Interviewer: The target is an acyl-CoA thioester hydrolase of the YbgC/YbaW family, from Prevotellaceae.
Target sequence: MIVMTTSIASVQAIACHIDIHQIKTLTIMTETTHQADKQSSQDGTPTPRGRAGERPQGNYIFETRMEVRDYECDIEGIVNNANYLHYTEHTRHRFLRHAGLSFAQMHEKGVDAVVARMNLAFKTPLRCDDEFISRLALKKEGVRYVFTHDLFRASDEKLSFHAVVELVCLVNGRLAVSEDYDRAFEPFLQPK
Starting binder: MSRPLFRVTVEPTSPDDINVTIDFNPDFAASRIDFALTRTRDTLDLTITVNGRRYRFRLRLRR

Modelled complex:
Amino acid sequence: MIVMTTSIASVQAIACHIDIHQIKTLTIMTETTHQADKQSSQDGTPTPRGRAGERPQGNYIFETRMEVRDYECDIEGIVNNANYLHYTEHTRHRFLRHAGLSFAQMHEKGVDAVVARMNLAFKTPLRCDDEFISRLALKKEGVRYVFTHDLFRASDEKLSFHAVVELVCLVNGRLAVSEDYDRAFEPFLQPK
Amino acid sequence: MSRPLFRVTVEPTSPDDINVTIDFNPDFAASRIDFALTRTRDTLDLTITVNGRRYRFRLRLRR
Repeated sequence: MIVMTTSIASVQAIACHIDIHQIKTLTIMTETTHQADKQSSQDGTPTPRGRAGERPQGNYIFETRMEVRDYECDIEGIVNNANYLHYTEHTRHRFLRHAGLSFAQMHEKGVDAVVARMNLAFKTPLRCDDEFISRLALKKEGVRYVFTHDLFRASDEKLSFHAVVELVCLVNGRLAVSEDYDRAFEPFLQPK
Repeated sequence: MSRPLFRVTVEPTSPDDINVTIDFNPDFAASRIDFALTRTRDTLDLTITVNGRRYRFRLRLRR
């Protein structure tokens, strides 16, 4: 069984609480052993599987063809997993321009789209010199813009990477709805 | 005063498929996230960088 276990000591050393006198830091909460569960039982809840493993089919609204670069691969010729996030981020930037916005221009207006949740599924690995088609779909769930990303290897159209990235807007640092994003995305949302 | 900022769940779904879920506390929005996942026979090493700060997990897959 390949399941995340809580017996790994390095997780406990990294997941720490920081008091308010320090520079903002992130605390990692994972499912832990019985001894570690005493600190925060509420953060041990698994992500709902229906959302984690679910992928929409055939509702893509944007795509771009990309090529793996040599420096994105390890010595064995396999794409380093961090680059899959970079591929999806690039695709969202291209989509935003297609929709008439840019993240940078919105930032200058005090409107930031930030990640609230990611669900990542690593499938068949990409290799050096692979080309792939990066497709995305978009829906809105409450205040969240939900991007579904699928990367298809161009040679055989096999799914290599699936991600659901949920973005929220901050307007002047506060969680809010952005009329600019709503208006730009409306033509790309599914009919009710 | 300390609150969780993100939670990571890793689920291998097949020999070649790994599912990772990262939930961020909306009070501490993350604008820059980098991710590295390395698998060996017995371990899975996950490094998440959030706004320049690194967090490392080592997860044991089998005995």
Structures and outcomes alike are computed here, not measured, so experiments could tell a different story. Thinking about Y55D with R60G for the binder, both on its strand 5. Worth it?

Designer: Probably not; binding is predicted to fall. In the baseline, the binder's Y55 rests against the target's I28, while R60 has no lasting contact with the target. With both swaps in, the model can't place the binder with confidence, so there are no new contacts to read. My inference is that D55 puts a negative charge where a greasy isoleucine wants a greasy partner. G60 could matter too, and nothing here separates them. The baseline stays as it is.

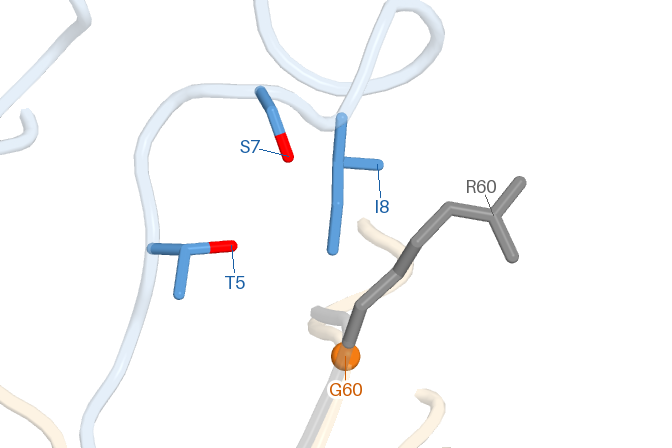
R60G, laid onto the earlier design's pose, with the old side chain gray, the new one orange and the target's T5, S7 and I8 blue. Dashes in these pictures mark polar contacts in a single prediction; the text goes by what most predictions agree on, which may be fewer bonds.

Interviewer: Do D34E, on strand 3, and Y55F, on strand 5, hurt or help the binder's binding to the target?

Designer: They help, by the prediction, and both carry forward. D34 hydrogen-bonds to the target's H86, and E34 only grazes it. F55 keeps Y55's contact with the target's I28 and adds Q12. The whole binder also shifts, and its first strand gains backbone hydrogen bonds: R3 with T30, and M1 to E31. Losing the tyrosine's hydroxyl probably suits the greasy side of I28, but the shift and the paired swap blur the credit.

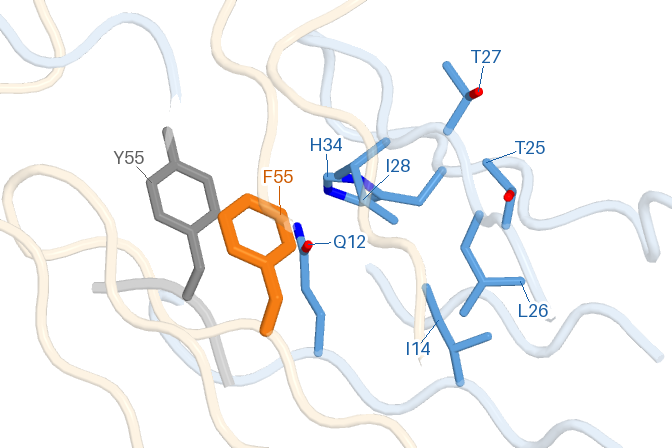
Y55F on the binder, with the target's Q12, L26 and I28 among the residues drawn.

Interviewer: Would F35H, on strand 3, plus R54Q, on strand 5, make the binder better?

Designer: Probably not; it looks much worse. F35 sits among the target's L85, L120 and F122, a thoroughly greasy spot. R54 only brushes S10, V11 and Q12. The variant has no trustworthy placement, so what replaces those contacts is unknown. Histidine is more polar than phenylalanine, which likely makes it a poor tenant there, though R54Q may share the blame. Neither swap is kept.

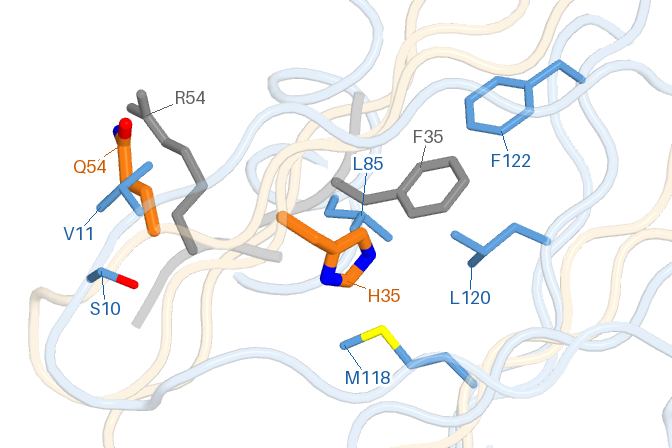
F35H and R54Q on the binder, near the target's V11, L85, L120 and F122.

Interviewer: Tighter or looser binding after R3Y, F6W and F55E? The first two are on strand 1, the third on strand 5.

Designer: Looser, as modelled. R3 pairs backbone to backbone with the target's T30, and Y3 holds nothing steadily. F6 pairs with I28 and packs against it, whereas W6 just skims T30. F55 leaves Q12 and I28, and E55 finds no steady partner. The binder settles in a different pose, so some of these losses may come from the move itself. A charged E55 facing I28 is a plausible culprit, as D55 was, but three swaps came together. The baseline holds.

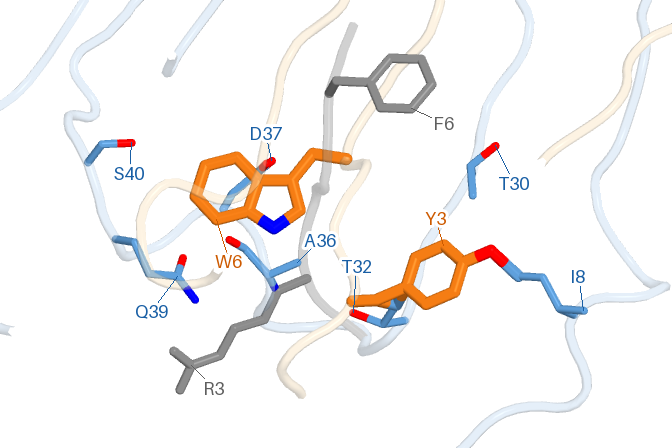
F6W and R3Y on the binder, with the target's I8, T30 and T32 among the residues drawn.

Interviewer: Thinking about D23E on strand 2, G52S in a loop and R62K near the tail end. Worth it?

Designer: Probably not; a drop in binding is predicted. D23 forms a salt bridge with the target's R117. R62 leans on H17 and pairs through its backbone with I18, while G52 touches nothing steadily. The variant's pose is too uncertain to show what changed. Both D23E and R62K preserve charge, so charge alone can't explain the fall; perhaps the fit is sensitive to side-chain length. All three swaps are dropped.

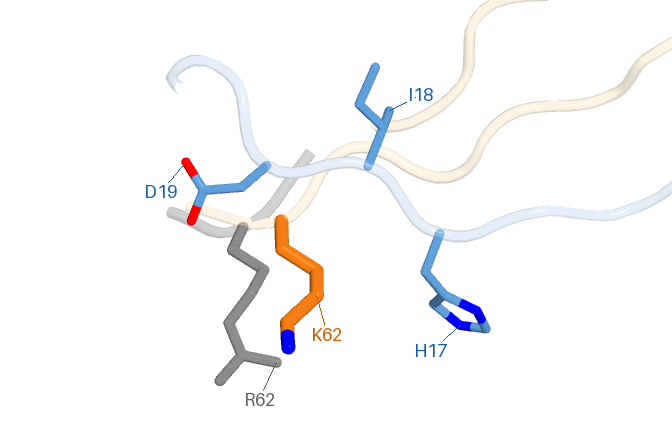
R62K on the binder, beside the target's H17, I18 and D19.

Interviewer: Do M1G, at the very start of the chain, and A29L, in the loop before strand 3, hurt or help the binder's binding?

Designer: They help, according to the model, and both join the baseline. A29 grazes the target's V114 and L170, and L29 packs firmly against V114 and A116. At the other end, M1's backbone hydrogen bond to E31 disappears and G1 makes no steady contact. Elsewhere, L5 gains T30, while F28 loses T30 and I33 loses V115. The larger greasy side chain at 29 is the likeliest source of the gain, though M1G hasn't been tested apart from it.

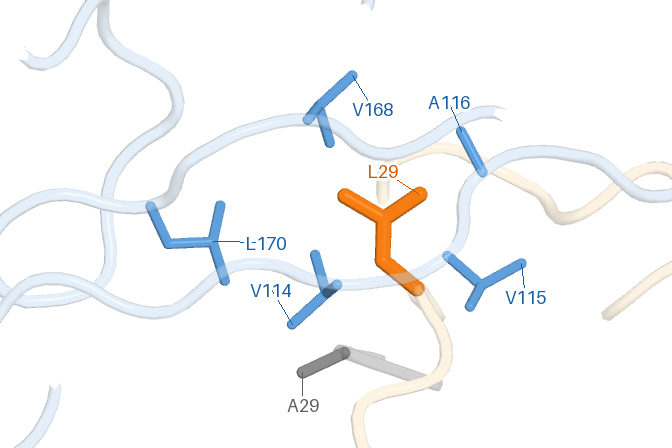
A29L on the binder, with the target's V114, A116 and L170 among the residues drawn.

Interviewer: Would S2Q and F6Y on strand 1, with R58Y on strand 5, make the binder better?

Designer: Probably not; it looks far worse. S2 merely brushes the target's M29. F6 pairs with I28 through its backbone and packs on it too, and R58 pairs through its backbone with I14 and C16. No reliable pose comes back for the variant. F6Y adds a polar hydroxyl beside greasy I28, which may cost something, but the contacts can't say which swap does the damage. The baseline is unchanged.

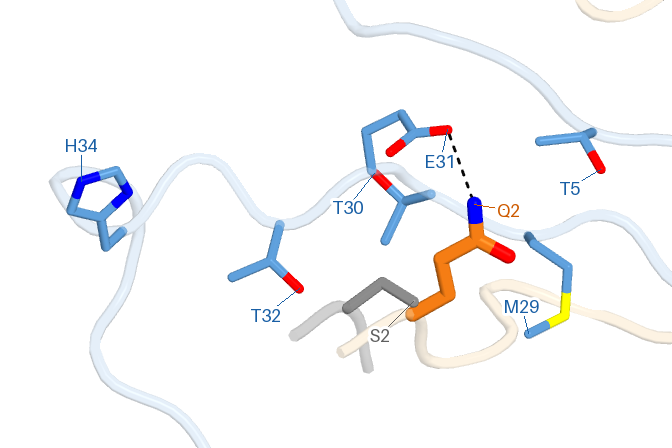
S2Q on the binder, with the target's M29, T30 and E31 among the residues drawn.

Interviewer: Tighter or looser binding after S2R and V8I on strand 1, plus F24W on strand 2?

Designer: Looser, and by a wide margin, in the prediction. V8 pairs backbone to backbone with the target's L26. F24 does the same with A116 and also packs against V115 and A116. The variant can't be placed with confidence. Tryptophan is bulkier than phenylalanine, so W24 may simply not fit against that surface. S2R and V8I were changed at the same time, so that remains a guess. None of the three is kept.

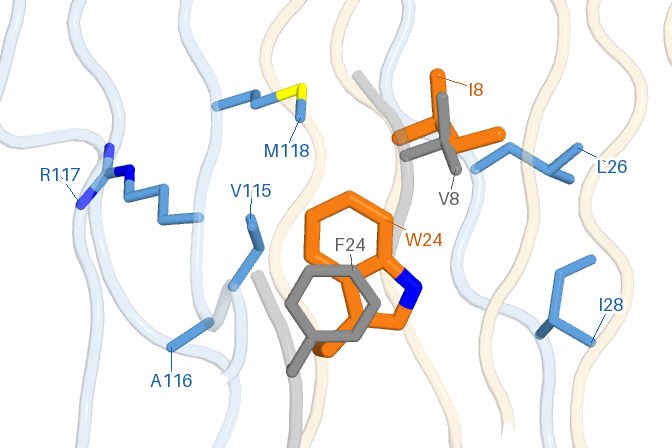
F24W and V8I on the binder, with the target's L26, V115 and A116 among the residues drawn.

Interviewer: Thinking about A30S in the loop before strand 3, E34I on strand 3 and F57L on strand 5. Worth it?

Designer: Probably not; a large loss of binding is predicted. A30 pairs through its backbone with the target's V115. E34 now hydrogen-bonds to H86, and F57 packs across I14, L26 and I28. The variant's placement is unreliable, so the new contacts are unknown. One likely cost is at 34, where isoleucine can't make a side-chain hydrogen bond to H86. The smaller L57 could also matter. The baseline carries on untouched.

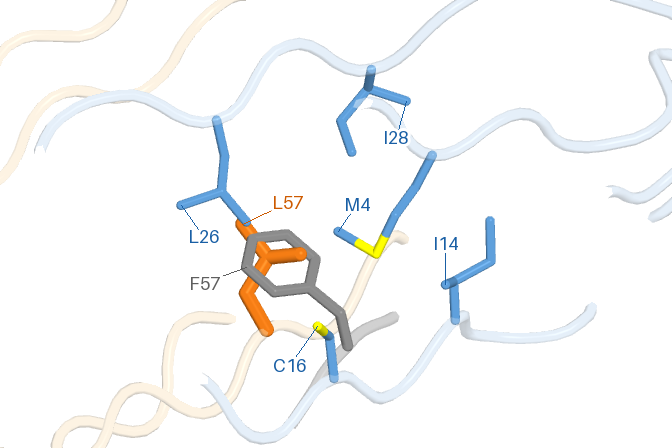
F57L on the binder, near the target's I14, L26 and I28.

Interviewer: Do S2Y on strand 1, F35L on strand 3 and R60P on strand 5 hurt or help the binder's binding?

Designer: They help, on the model's reckoning, and all three carry forward. Y2 packs against the target's M29, T30 and E31, where S2 brushed only M29. L35 stays in its greasy pocket, but with a lighter touch on L85, L120 and F122 than F35 had. P60 gives up backbone pairing with C16 and I18 and just grazes K24. R56 also loses its pairing with I14, while D17 gains K123. The broad aromatic ring at 2 may be what pays for the losses, but the three swaps aren't separated.

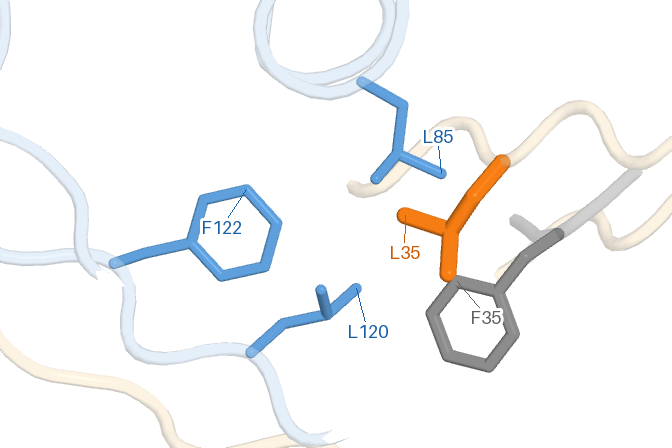
F35L on the binder, beside the target's L85, L120 and F122.

Interviewer: Would E34L on strand 3 with R53L on strand 5 make the binder better?

Designer: Probably not; it looks worse, even though the modelled contacts seem richer. L53 packs on the target's M4 and I8, where R53 barely reached V11 and T30, and I33 picks up L85 and V115. L34 still packs on H86 but loses E34's hydrogen bond to it. Losing that polar partner may outweigh the added greasy contact, but the contacts alone don't settle it. Both swaps are set aside.

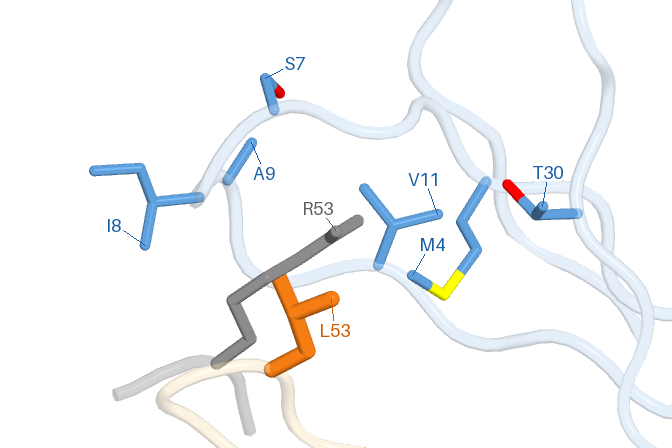
R53L on the binder, with the target's M4, I8, V11 and T30 among the residues drawn.

Interviewer: Tighter or looser binding after E11V on strand 1, S31N in a loop and L37A on strand 3?

Designer: Much looser, by prediction. L37 packs on the target's F122 and hydrogen-bonds to N81 through its backbone. A37 keeps the backbone bond but loses F122. V11 still packs on I23, as E11 did, while S31's faint touch on V114 goes. E34 also loses its hydrogen bond to H86, though I33 gains V115. Alanine is probably too small to fill leucine's place against F122, but the other swaps can't be ruled out. The baseline stands.

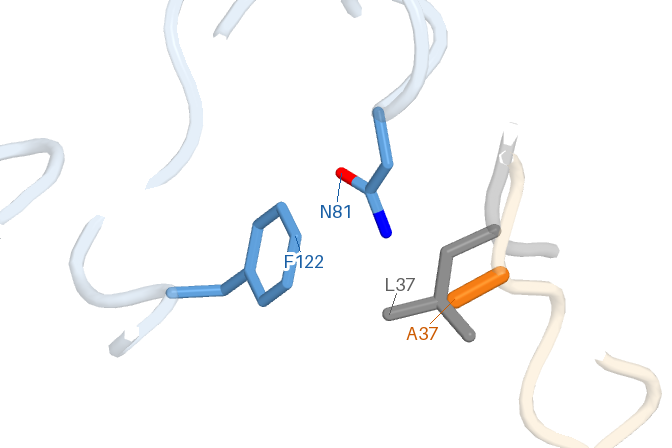
L37A on the binder, beside the target's N81 and F122.

Interviewer: Thinking about E34M on strand 3 and R53K on strand 5. Worth it?

Designer: Probably not; binding is predicted to fall sharply. E34 both hydrogen-bonds to and packs on the target's H86, whereas R53 has only light contact with V11 and T30. There's no dependable pose to show what M34 and K53 do. Methionine is greasy and uncharged, so it likely can't replace glutamate's polar contact with H86. R53K keeps the positive charge, yet its share of the loss is unknown. Neither swap goes forward.

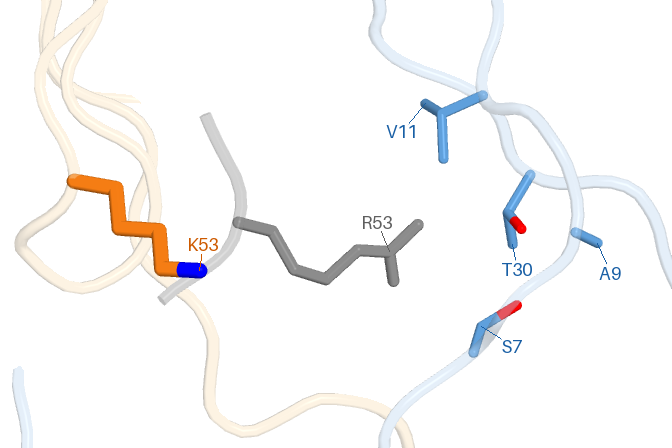
R53K, laid onto the earlier design's pose, with the target's S7, A9, V11 and T30 drawn.

Interviewer: Do D23W on strand 2 and L61D near the tail end hurt or help the binder's binding?

Designer: They hurt, and badly, if the model is right. D23 packs on the target's R117 and bridges to its positive charge. L61 only skims Q22. The variant's position is too uncertain to read. Tryptophan has no negative charge to offer R117, which is a reasonable suspect, although L61D also puts a charge where there was a greasy side chain. The baseline keeps D23 and L61.

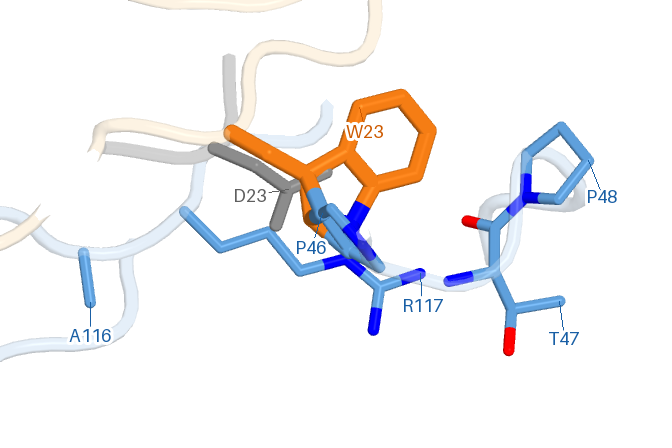
D23W on the binder, with the target's P48, A116 and R117 among the residues drawn.

Interviewer: Would I22S on strand 2 and A36F on strand 3 make the binder better?

Designer: Probably not; it looks far worse. I22 pairs backbone to backbone with the target's M118, and A36 lightly touches A82. Again, the model offers no confident placement. The contacts don't really explain the size of the drop, since a backbone pairing doesn't depend directly on the side chain. F36 may be too bulky beside A82, but that's only a possibility. Both swaps are left out.

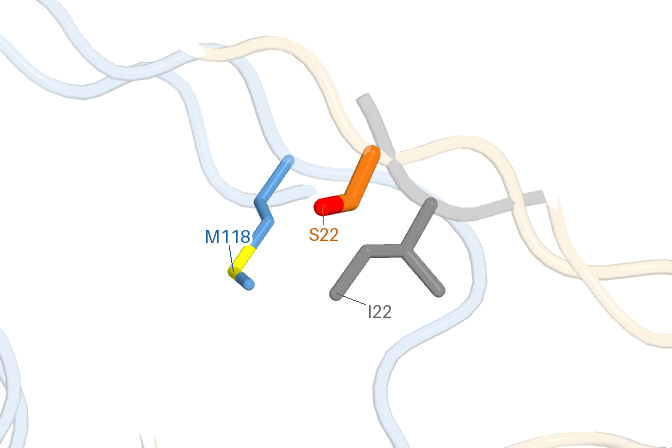
I22S on the binder, beside the target's M118.

Interviewer: Tighter or looser binding after T13N on strand 1, with I33V and A36D on strand 3?

Designer: Tighter, as predicted, and all three enter the baseline. V33 packs on the target's V115 as well as M118, where I33 held only M118. D36 packs on A82, which A36 barely touched. Residue 13 has no steady contact before or after. Nearby, R32 gains a salt bridge with E89, and D17 pairs through its backbone with F122 while no longer packing on K123. Valine's slimmer shape may sit better against V115 and M118, but no single swap can claim the gain.

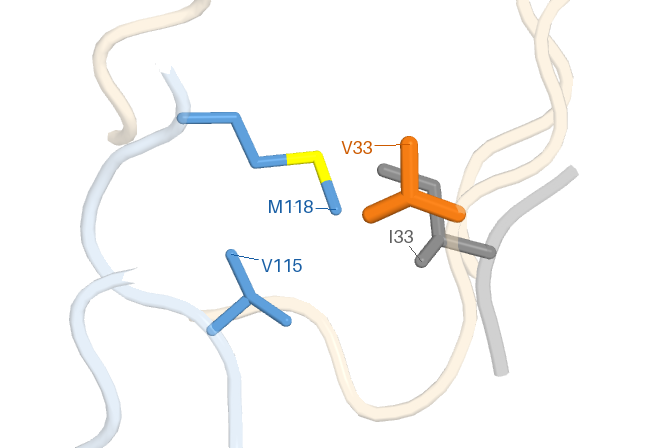
I33V on the binder, beside the target's V115 and M118.

Interviewer: Thinking about P12V on strand 1 and N19T on strand 2. Worth it?

Designer: Probably not; a steep drop in binding is predicted. N19's side chain hydrogen-bonds to the target's N119 and to the backbone of L120, while P12 packs on Q22. The variant has no well-defined pose. Threonine is shorter and lacks asparagine's amide group, so it probably can't make both bonds. P12V may contribute as well. The baseline keeps P12 and N19.

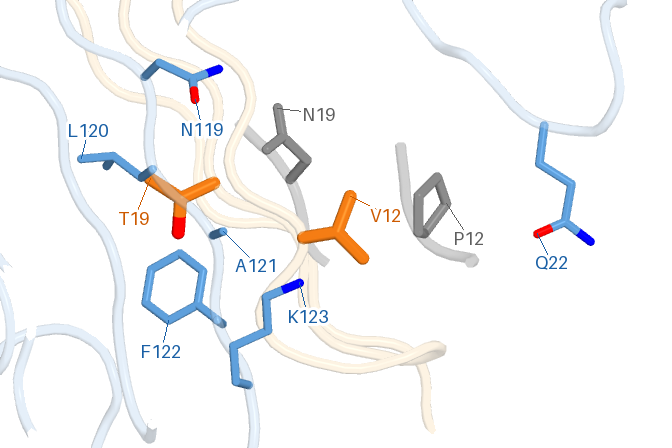
P12V and N19T, laid onto the earlier design's pose, with the target's Q22, N119 and L120 among the residues drawn.

Interviewer: So which design comes out on top?

Designer: The baseline as it stood after T13N, I33V and A36D. It's predicted to bind far better than the starting design, with a confidently modelled interface.
Best design: GYRPLFRVTVEPNSPDDINVTIDFNPDFLASRVELDLTRTRDTLDLTITVNGRRFRFRLPLRR

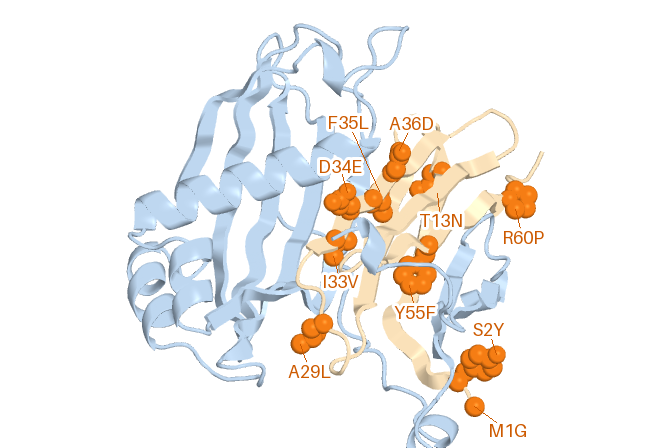
The whole complex, with the target pale blue, the binder pale orange and the side chains that differ from the start shown as orange spheres.

Interviewer: What does this target want from a binder?

Designer: Above all, the predictions favor two well-paired edges. The binder's strand 1 runs its backbone along the target's K24 to T32, and its strand 2 along A116 to F122. Swaps on those strands often came with large predicted losses, even where the side chain seemed minor.

On strand 1 and strand 5, F6, F55 and F57 give I28 a greasy, mostly aromatic surface. Acids at 55 go with losses both times, and neither W nor Y at 6 fares well, always in mixed rounds. At 2, Y is favored, while Q and R sit in losing sets.

On strand 2, the predictions favor D23 near R117 and N19 at N119 and L120. Even E at 23 comes with a loss, so a matching charge isn't enough. F24 suits V115 and A116, and W there is a risk.

Around strand 3, L29, V33, L35 and L37 supply greasy contacts of moderate size. H at 35 and A at 37 look like poor choices. D36 is favored over F. At 34, an acid looks safer than I, L or M, although E34's contact with H86 isn't steady in the best model, so hold that one loosely.

In short, keep the paired strands intact, meet greasy patches with greasy side chains that fit, and keep polar groups where they have partners. Most swaps were tested in company, so these are leanings, not proofs.